Mutating a nanobody against a Euryhalocaulis DUF1311 protein

The nanobody covered a mostly helical surface on its target, a DUF1311 domain-containing protein from Euryhalocaulis. That surface combined a methionine-rich hydrophobic patch, several acidic side chains and a loop bearing a tyrosine. The structures and binding effects below were all computed, and no binder was made or measured.

Target sequence: MIEILALVLLIGGESQSGYDTLKTPSGADRTALADCLSAAREEGDAWQSCAGVVSDPCMDKPEGYTTVGMVACQARETALWDGYLNAWYRDARAALPGKTADDLRDVQRYWIEYRDAKCALPYAVFEGGTMAQPVAAGCMLEETASRALDLAGIVEMAGGDVEF

Starting nanobody: QVQLVESGGGLVQVGGSLRLSCVVSGSTRAILSMGWYRQAPGKRREMVADILPDGSAEYAGSVKGRFTISRDNAKKTSYLQMNNVKPEDTGVYYCRLIARSTYWGQGTQVTVSS

The two are predicted to dock like this:
Amino acid sequence: MIEILALVLLIGGESQSGYDTLKTPSGADRTALADCLSAAREEGDAWQSCAGVVSDPCMDKPEGYTTVGMVACQARETALWDGYLNAWYRDARAALPGKTADDLRDVQRYWIEYRDAKCALPYAVFEGGTMAQPVAAGCMLEETASRALDLAGIVEMAGGDVEF
Amino acid sequence: QVQLVESGGGLVQVGGSLRLSCVVSGSTRAILSMGWYRQAPGKRREMVADILPDGSAEYAGSVKGRFTISRDNAKKTSYLQMNNVKPEDTGVYYCRLIARSTYWGQGTQVTVSS
Repeated sequence: MIEILALVLLIGGESQSGYDTLKTPSGADRTALADCLSAAREEGDAWQSCAGVVSDPCMDKPEGYTTVGMVACQARETALWDGYLNAWYRDARAALPGKTADDLRDVQRYWIEYRDAKCALPYAVFEGGTMAQPVAAGCMLEETASRALDLAGIVEMAGGDVEF
Repeated sequence: QVQLVESGGGLVQVGGSLRLSCVVSGSTRAILSMGWYRQAPGKRREMVADILPDGSAEYAGSVKGRFTISRDNAKKTSYLQMNNVKPEDTGVYYCRLIARSTYWGQGTQVTVSS
């Protein structure tokens, strides 16, 4: 009885997925993106050029070569952009008059519907081929990064500061 | 910018073999897929083969068992080995790259003669 429980705990400990680890951004990843954005701002470069700064090196590693790995690597960076998106959305709403803040909420709902519809298209285009997943994940990364930066622009137009 | 250059096309006898190459030059985002498509006169362009960075590949049913796609990640190159070619394999063969965007080569002619 006791030995069976110990064996179950050991097997349970081994069920942790490499996918879950690979898709989770580290503190170093957060710093790499923040540093890229800071440098782009200082040099007058397009901030969108920082999309890929985490996902591309991740996909250059053996664990990132598989379909699941490519999805995980792109999700890893998307999580960082989602963090910026949500923070800058909150900042933009706080800096805008109530009616304009409500309009921004409506725009954000439309963007979510647009993003989900657009990034589902690869599944139809590839008709169930293995390329649909990595392409859809790349769509999510690019859309999330682009929208986060649009929201940063709105914060600035409203007189706020954009922090990385 | 990104350029895809196909080579290795030409005339091949029925039942013969030919090897196509596609070299990617220029700076790209991470490459998700490399592939080969073909177009015969009067027909739409069709998928021939796709390959992922881990070497896993997919083939059109008409070429499965006869054609083999491979890639060299370090050289950013894909290869299409065409064995036991048939008259219906005649067409222009295009390299396709999927990264942040989709890129196409200019194509290379393959002509299967009897």

Residues are numbered sequentially along each chain, not by an antibody scheme. At the start, the binder's R29 in CDR1 and R100 in CDR3 paired with target acids, its L32 and S33 in CDR1 lay on the hydrophobic patch, and its P53 and D54 in CDR2 met the tyrosine loop.

1. The first candidate carried L32M and S33L in CDR1. L32 had rested against the target's M59, M70, P134 and V135, and S33 against its M131. The result was a predicted gain, and both mutations entered the running best. M32 kept those neighbours except M59, while L33 reached target F126 as well as M131, and the binder's I98 lost touch with F126. Leucine probably covered this greasy surface better than a small polar serine, although the two mutations could not be credited separately.

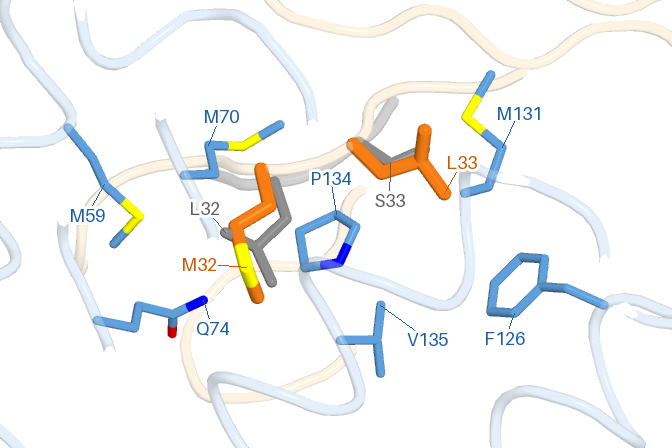
L32M and S33L, with old side chains gray and new ones orange, among target residues in blue, including M70, F126, M131 and P134. The close-ups each come from a single predicted structure, whose polar contacts are dashed; the discussion ignores those that don't recur across predictions.

2. M32I and L33Y changed the same pair, where M32 had touched the target's M70, P134 and V135 and L33 its F126 and M131. This candidate ranked far lower and could not be placed reliably on the target. A β-branched isoleucine or a bulky tyrosine may have fitted the patch poorly.

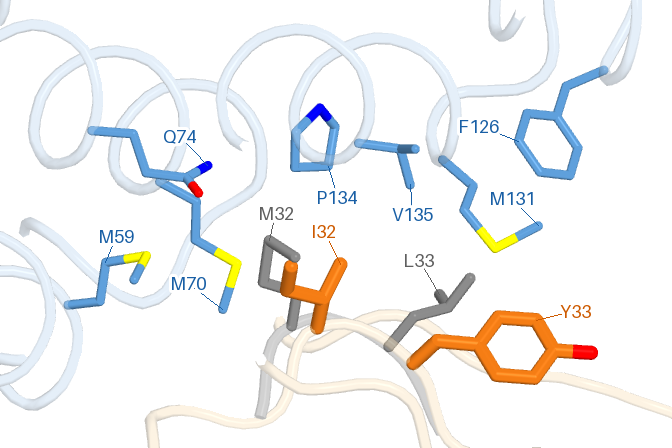
M32I and L33Y near the target's M70, F126, M131, P134 and V135.

3. R29Y and R100S replaced both interface arginines. R29 had hydrogen-bonded to the backbone of target A51 and formed salt bridges with the target's D56 and E142, and R100 had also paired with E142. A large predicted loss followed, with no dependable binding geometry. Removing both positive charges plausibly left the acids without suitable partners.

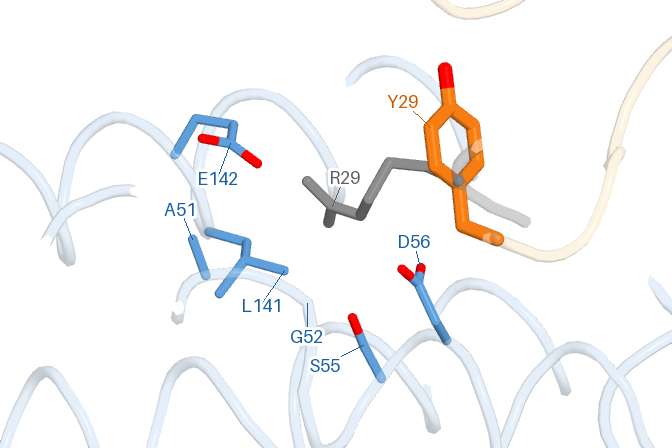
R29Y, laid onto the earlier design's pose, beside the target's A51, D56 and E142.

4. R29M came with I98T in CDR3, altering the arginine that had engaged the target's A51, D56 and E142 and the isoleucine that had touched its V135. The pair ranked far below the running best, and its placement was uncertain. Methionine offered the aspartate no hydrogen bond and threonine offered less hydrophobic surface, either of which could have mattered.

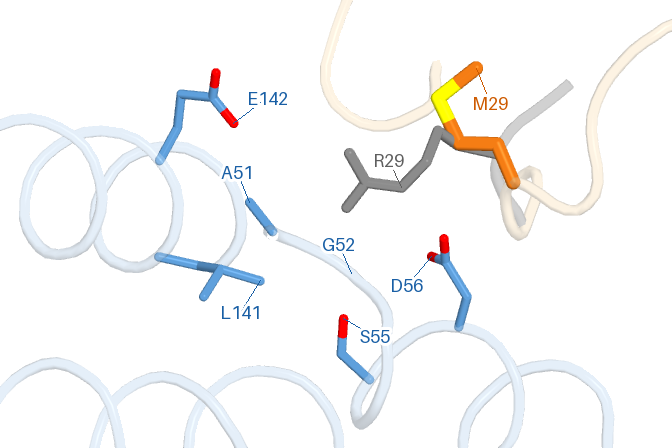
R29M with the target's A51, D56 and E142.

5. Next were M32N and, in CDR2, D50M. M32 had sat among the target's M70, P134 and V135, whereas D50 had only grazed its M131. The predicted loss was large, and no convincing complex emerged. A polar amide in nonpolar surroundings was a likely cost, though D50M may have contributed.

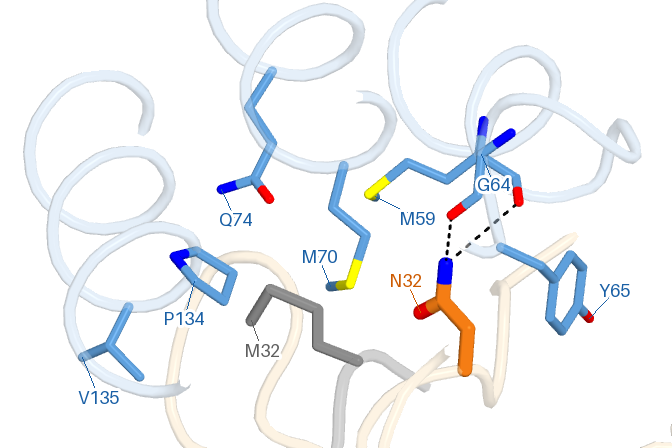
M32N amid target residues M59, M70, P134 and V135.

6. L33I and I98Y exchanged a leucine lying on the target's F126 and M131 and an isoleucine lying on its V135. The ranking was essentially unchanged, so neither was kept. I33 touched only M131, Y98 stayed on V135, and the binder's R29 lost its salt bridge to target E142. Position 98 apparently had room for an aromatic ring, at least in this pairing.

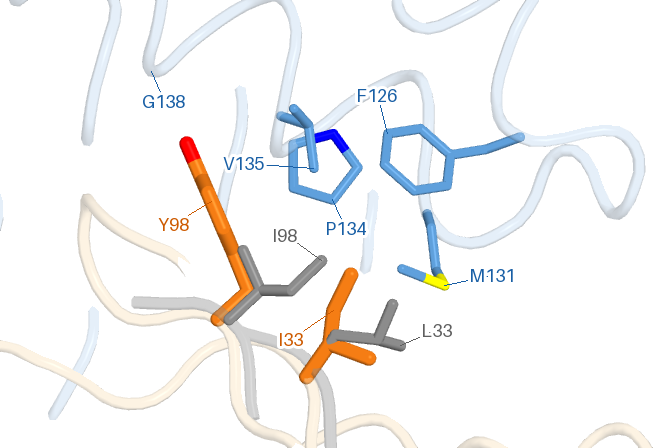
L33I and I98Y facing the target's F126, M131 and V135.

7. R29H was combined with D54N. R29 had contacted the target's A51, D56 and E142, while D54 had leaned on its Y65 and T66, with a backbone-to-backbone hydrogen bond to Y65. The candidate ranked higher and became the running best. H29 hydrogen-bonded to target D56 without either salt bridge, and N54 simply rested on Y65. Elsewhere, binder R100 took up a hydrogen bond to the backbone of target A51, binder L52 reached target T67, and binder I98 regained target F126. Arginine was therefore dispensable at 29, perhaps because histidine served the aspartate while R100 served the glutamate.

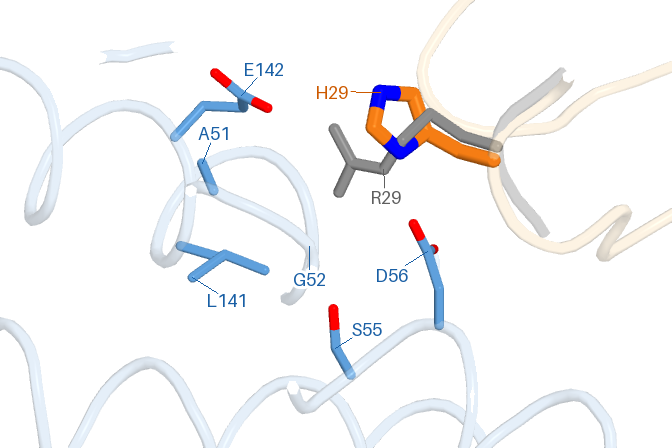
R29H alongside target residues A51, D56 and E142.

8. In CDR2, L52K and P53M replaced a leucine touching the target's T67 and a proline set against its Y65 and M70. They brought a large predicted loss and left the binding mode unresolved. A charge beside the hydrophobic patch, or the loss of proline's restraint on the loop, might have been responsible.

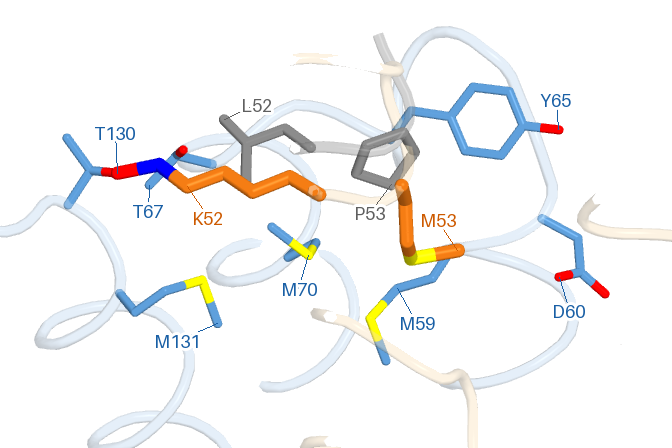
L52K and P53M near the target's Y65, T67, M70 and M131.

9. This candidate introduced A30L and I98L. A30 had nestled against the target's D56 and M59, hydrogen-bonding to D56 through its backbone, and I98 had contacted the target's F126 and M131. It ranked far lower. There was no trustworthy pose to inspect, but leucine may have been too large where the binder's backbone approached so closely.

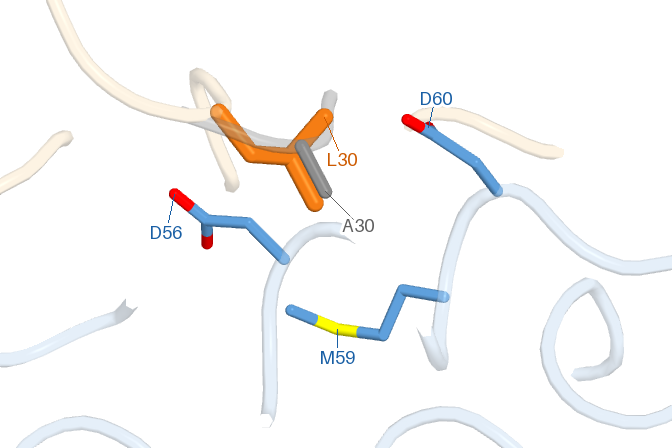
A30L beside the target's D56, M59 and D60.

10. L33I was paired with E58G in CDR2. L33 had been lying on target M131, and E58 had just brushed target T130. The outcome was a predicted loss. I33 held on to M131, G58 made no lasting contact, and binder L52 came away from target T67. These small changes explained little, though glycine may have loosened the end of CDR2.

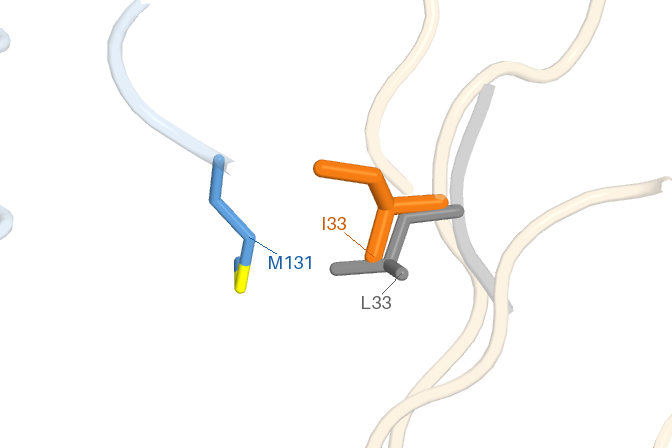
L33I next to target M131.

11. M32L and I98W altered the methionine then touching the target's M59, M70 and P134 and the isoleucine on its F126 and M131. The candidate fell far below the running best, without a well-defined complex. Leucine had been accommodated at 32 in the starting design, so suspicion fell more on the bulk of tryptophan.

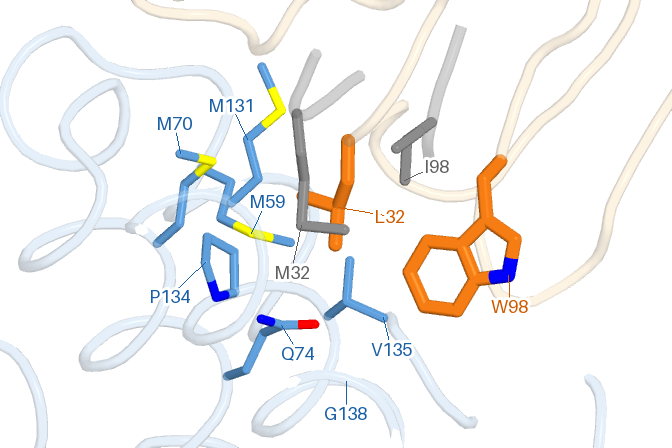
M32L and I98W among the target's M59, M70, M131, P134 and V135.

12. A30N and I98E put polar groups where A30 had met the target's D56 and M59 and I98 its F126 and M131. The predicted loss was large, and the binder's position could not be established. Glutamate would have been costly to bury on nonpolar residues, and asparagine may have crowded the backbone hydrogen bond at 30.

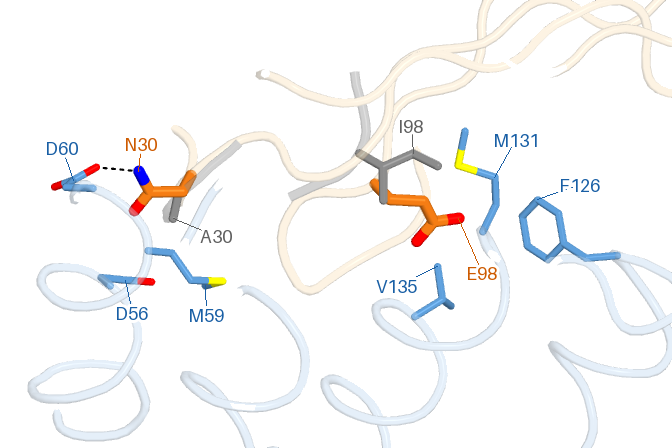
A30N and I98E with target residues D56, M59, F126 and M131.

13. M32W and R100Y introduced two aromatic side chains. M32 had lain against the target's M59, M70 and P134, and R100 had bridged its A51 backbone and E142 carboxylate. This pair ranked far lower and gave no reliable pose. Tryptophan may have overfilled the methionine's site, and tyrosine could not have replaced the salt bridge.

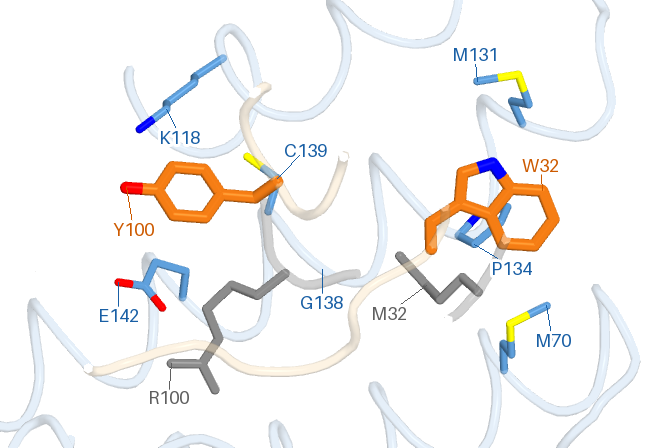
M32W and R100Y near the target's M70, M131, P134 and E142.

14. L52Q and P53W changed the binder residues that had touched, respectively, the target's T67 and its Y65 and M70. A large predicted loss resulted, with the geometry left in doubt. As in candidate 8, a polar residue at 52 accompanied a larger replacement for proline, so either could have been at fault.

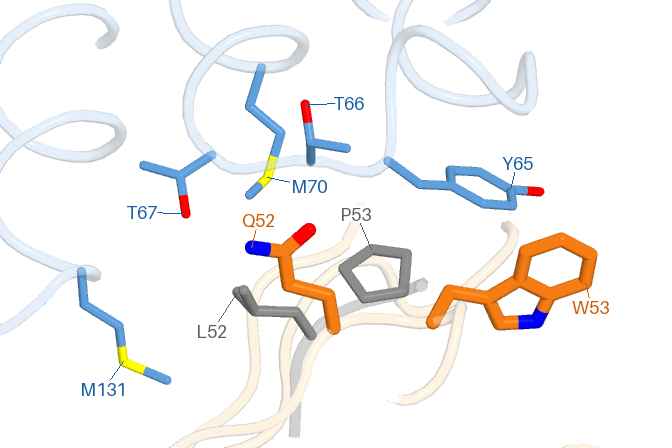
L52Q and P53W by the target's Y65, T66, T67 and M70.

15. A30Y enlarged the residue against the target's D56 and M59, while M32T shortened the one against its M59, M70 and P134. The candidate ranked far lower. No credible arrangement was found, but crowding at 30 and poorer hydrophobic filling at 32 were both reasonable explanations.

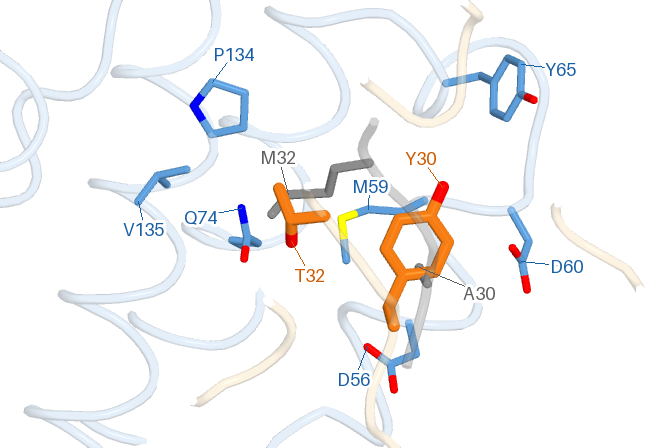
A30Y and M32T amid target residues D56, M59, P134 and V135.

16. L33I and L52I swapped two leucines for their β-branched isomer. L33 had contacted target M131, and L52 target T67. With a predicted gain, both passed into the running best. I33 touched the target's F126 and M131, and I52 its T66, M70 and M131. The binder's D50 and E58 also closed on M131 and its N54 made the backbone hydrogen bond to target Y65, although its M32 and I98 lost target M59 and F126, respectively. Closer packing around M131 was the likely benefit. L33I had brought no gain in two other pairings, which pointed to L52I or the combination.

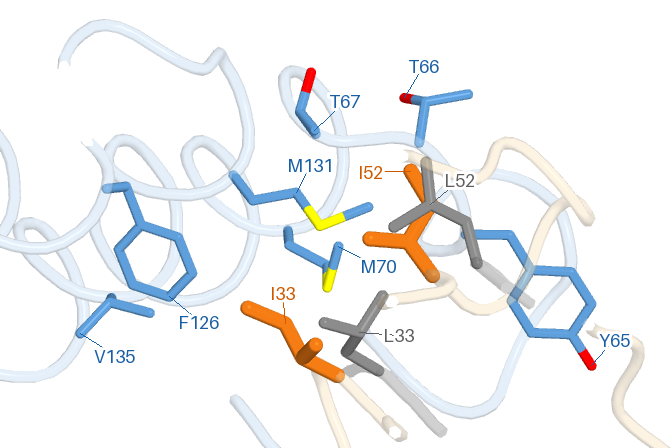
L33I and L52I facing the target's T66, M70, F126 and M131.

17. A30E and R100L replaced the alanine on the target's D56 and M59 and the arginine holding its A51 and E142. The predicted loss was large. E30 retained the alanine's contacts but brought its carboxylate close to target D60, while L100 touched E142 without the salt bridge or the A51 hydrogen bond. Binder M32 regained target M59, but added repulsion and lost charge pairing probably outweighed that.

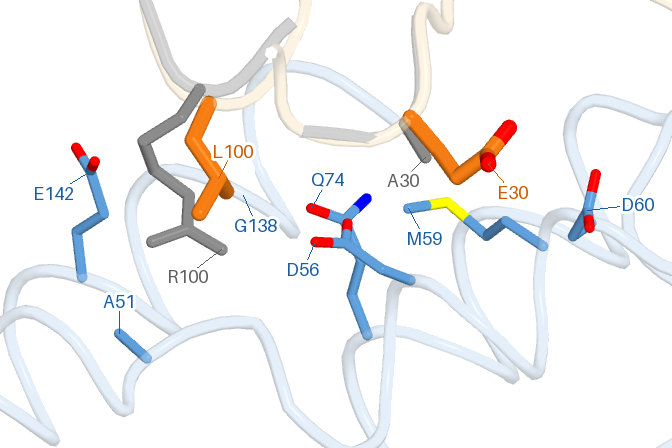
A30E and R100L with the target's A51, D56, D60 and E142.

18. N54Q and A57I both lay in CDR2. N54 had contacted the target's Y65 and T66 and shared a backbone hydrogen bond with Y65, whereas A57 had no consistent partner. The candidate ranked far lower. Q54 still touched Y65 but lost the bond and T66, and I57 only skimmed target M131. Binder I52 also left T66, while binder S56 gained a hydrogen bond to target T130. The larger side chains may have shifted CDR2 on the tyrosine loop.

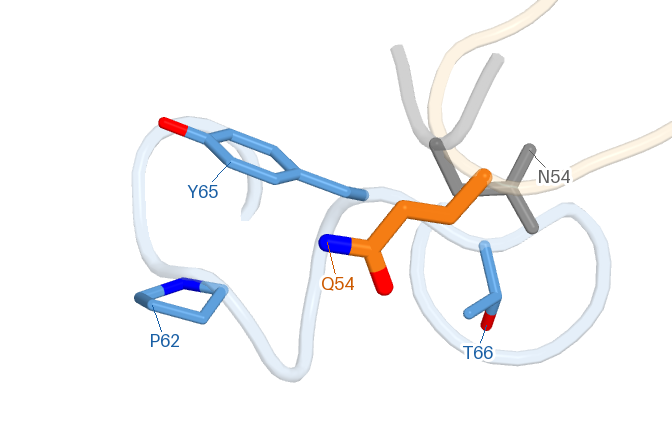
N54Q beside target residues P62, Y65 and T66.

Candidate 16 was the best overall. It differed from the start by R29H, L32M, S33I, L52I and D54N, ranked far higher, and had a confidently predicted interface.

Final nanobody: QVQLVESGGGLVQVGGSLRLSCVVSGSTHAIMIMGWYRQAPGKRREMVADIIPNGSAEYAGSVKGRFTISRDNAKKTSYLQMNNVKPEDTGVYYCRLIARSTYWGQGTQVTVSS

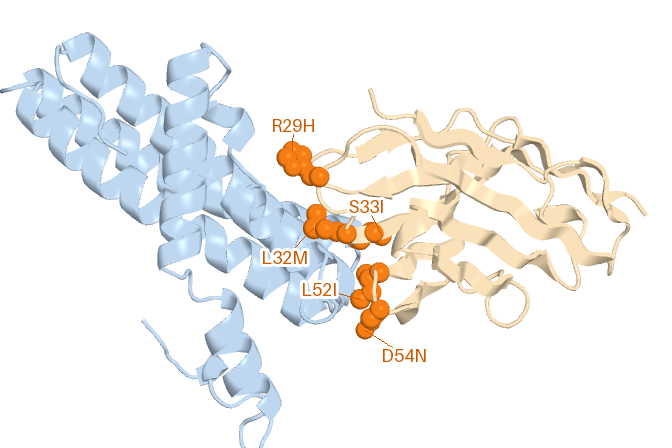
The whole final complex, with the target pale blue, the binder pale orange and side chains that differ from the start as orange spheres.

Because mutations always came in pairs, preferences at single positions remained inferences. On the hydrophobic patch, the predictions favored medium-sized nonpolar binder residues: M32 on the target's M70 and P134, I33 on its F126 and M131, I52 between its M70 and M131, and I98 on its V135. Candidates with polar residues at 32, 52 or 98, tryptophan at 32 or 98, or tyrosine at 33 ranked far lower, though tyrosine was tolerated at 98.

Around that patch, the predictions favored an arginine at binder position 100 for target E142, a hydrogen-bonding residue such as histidine at 29 for target D56, and a small alanine at 30 whose backbone could reach the same aspartate. At the target's Y65 they favored the binder's P53 and a short N54 that allowed backbone pairing. They argued against giving up R100, enlarging binder positions 30, 53 or 54, and placing a negative charge beside target D60.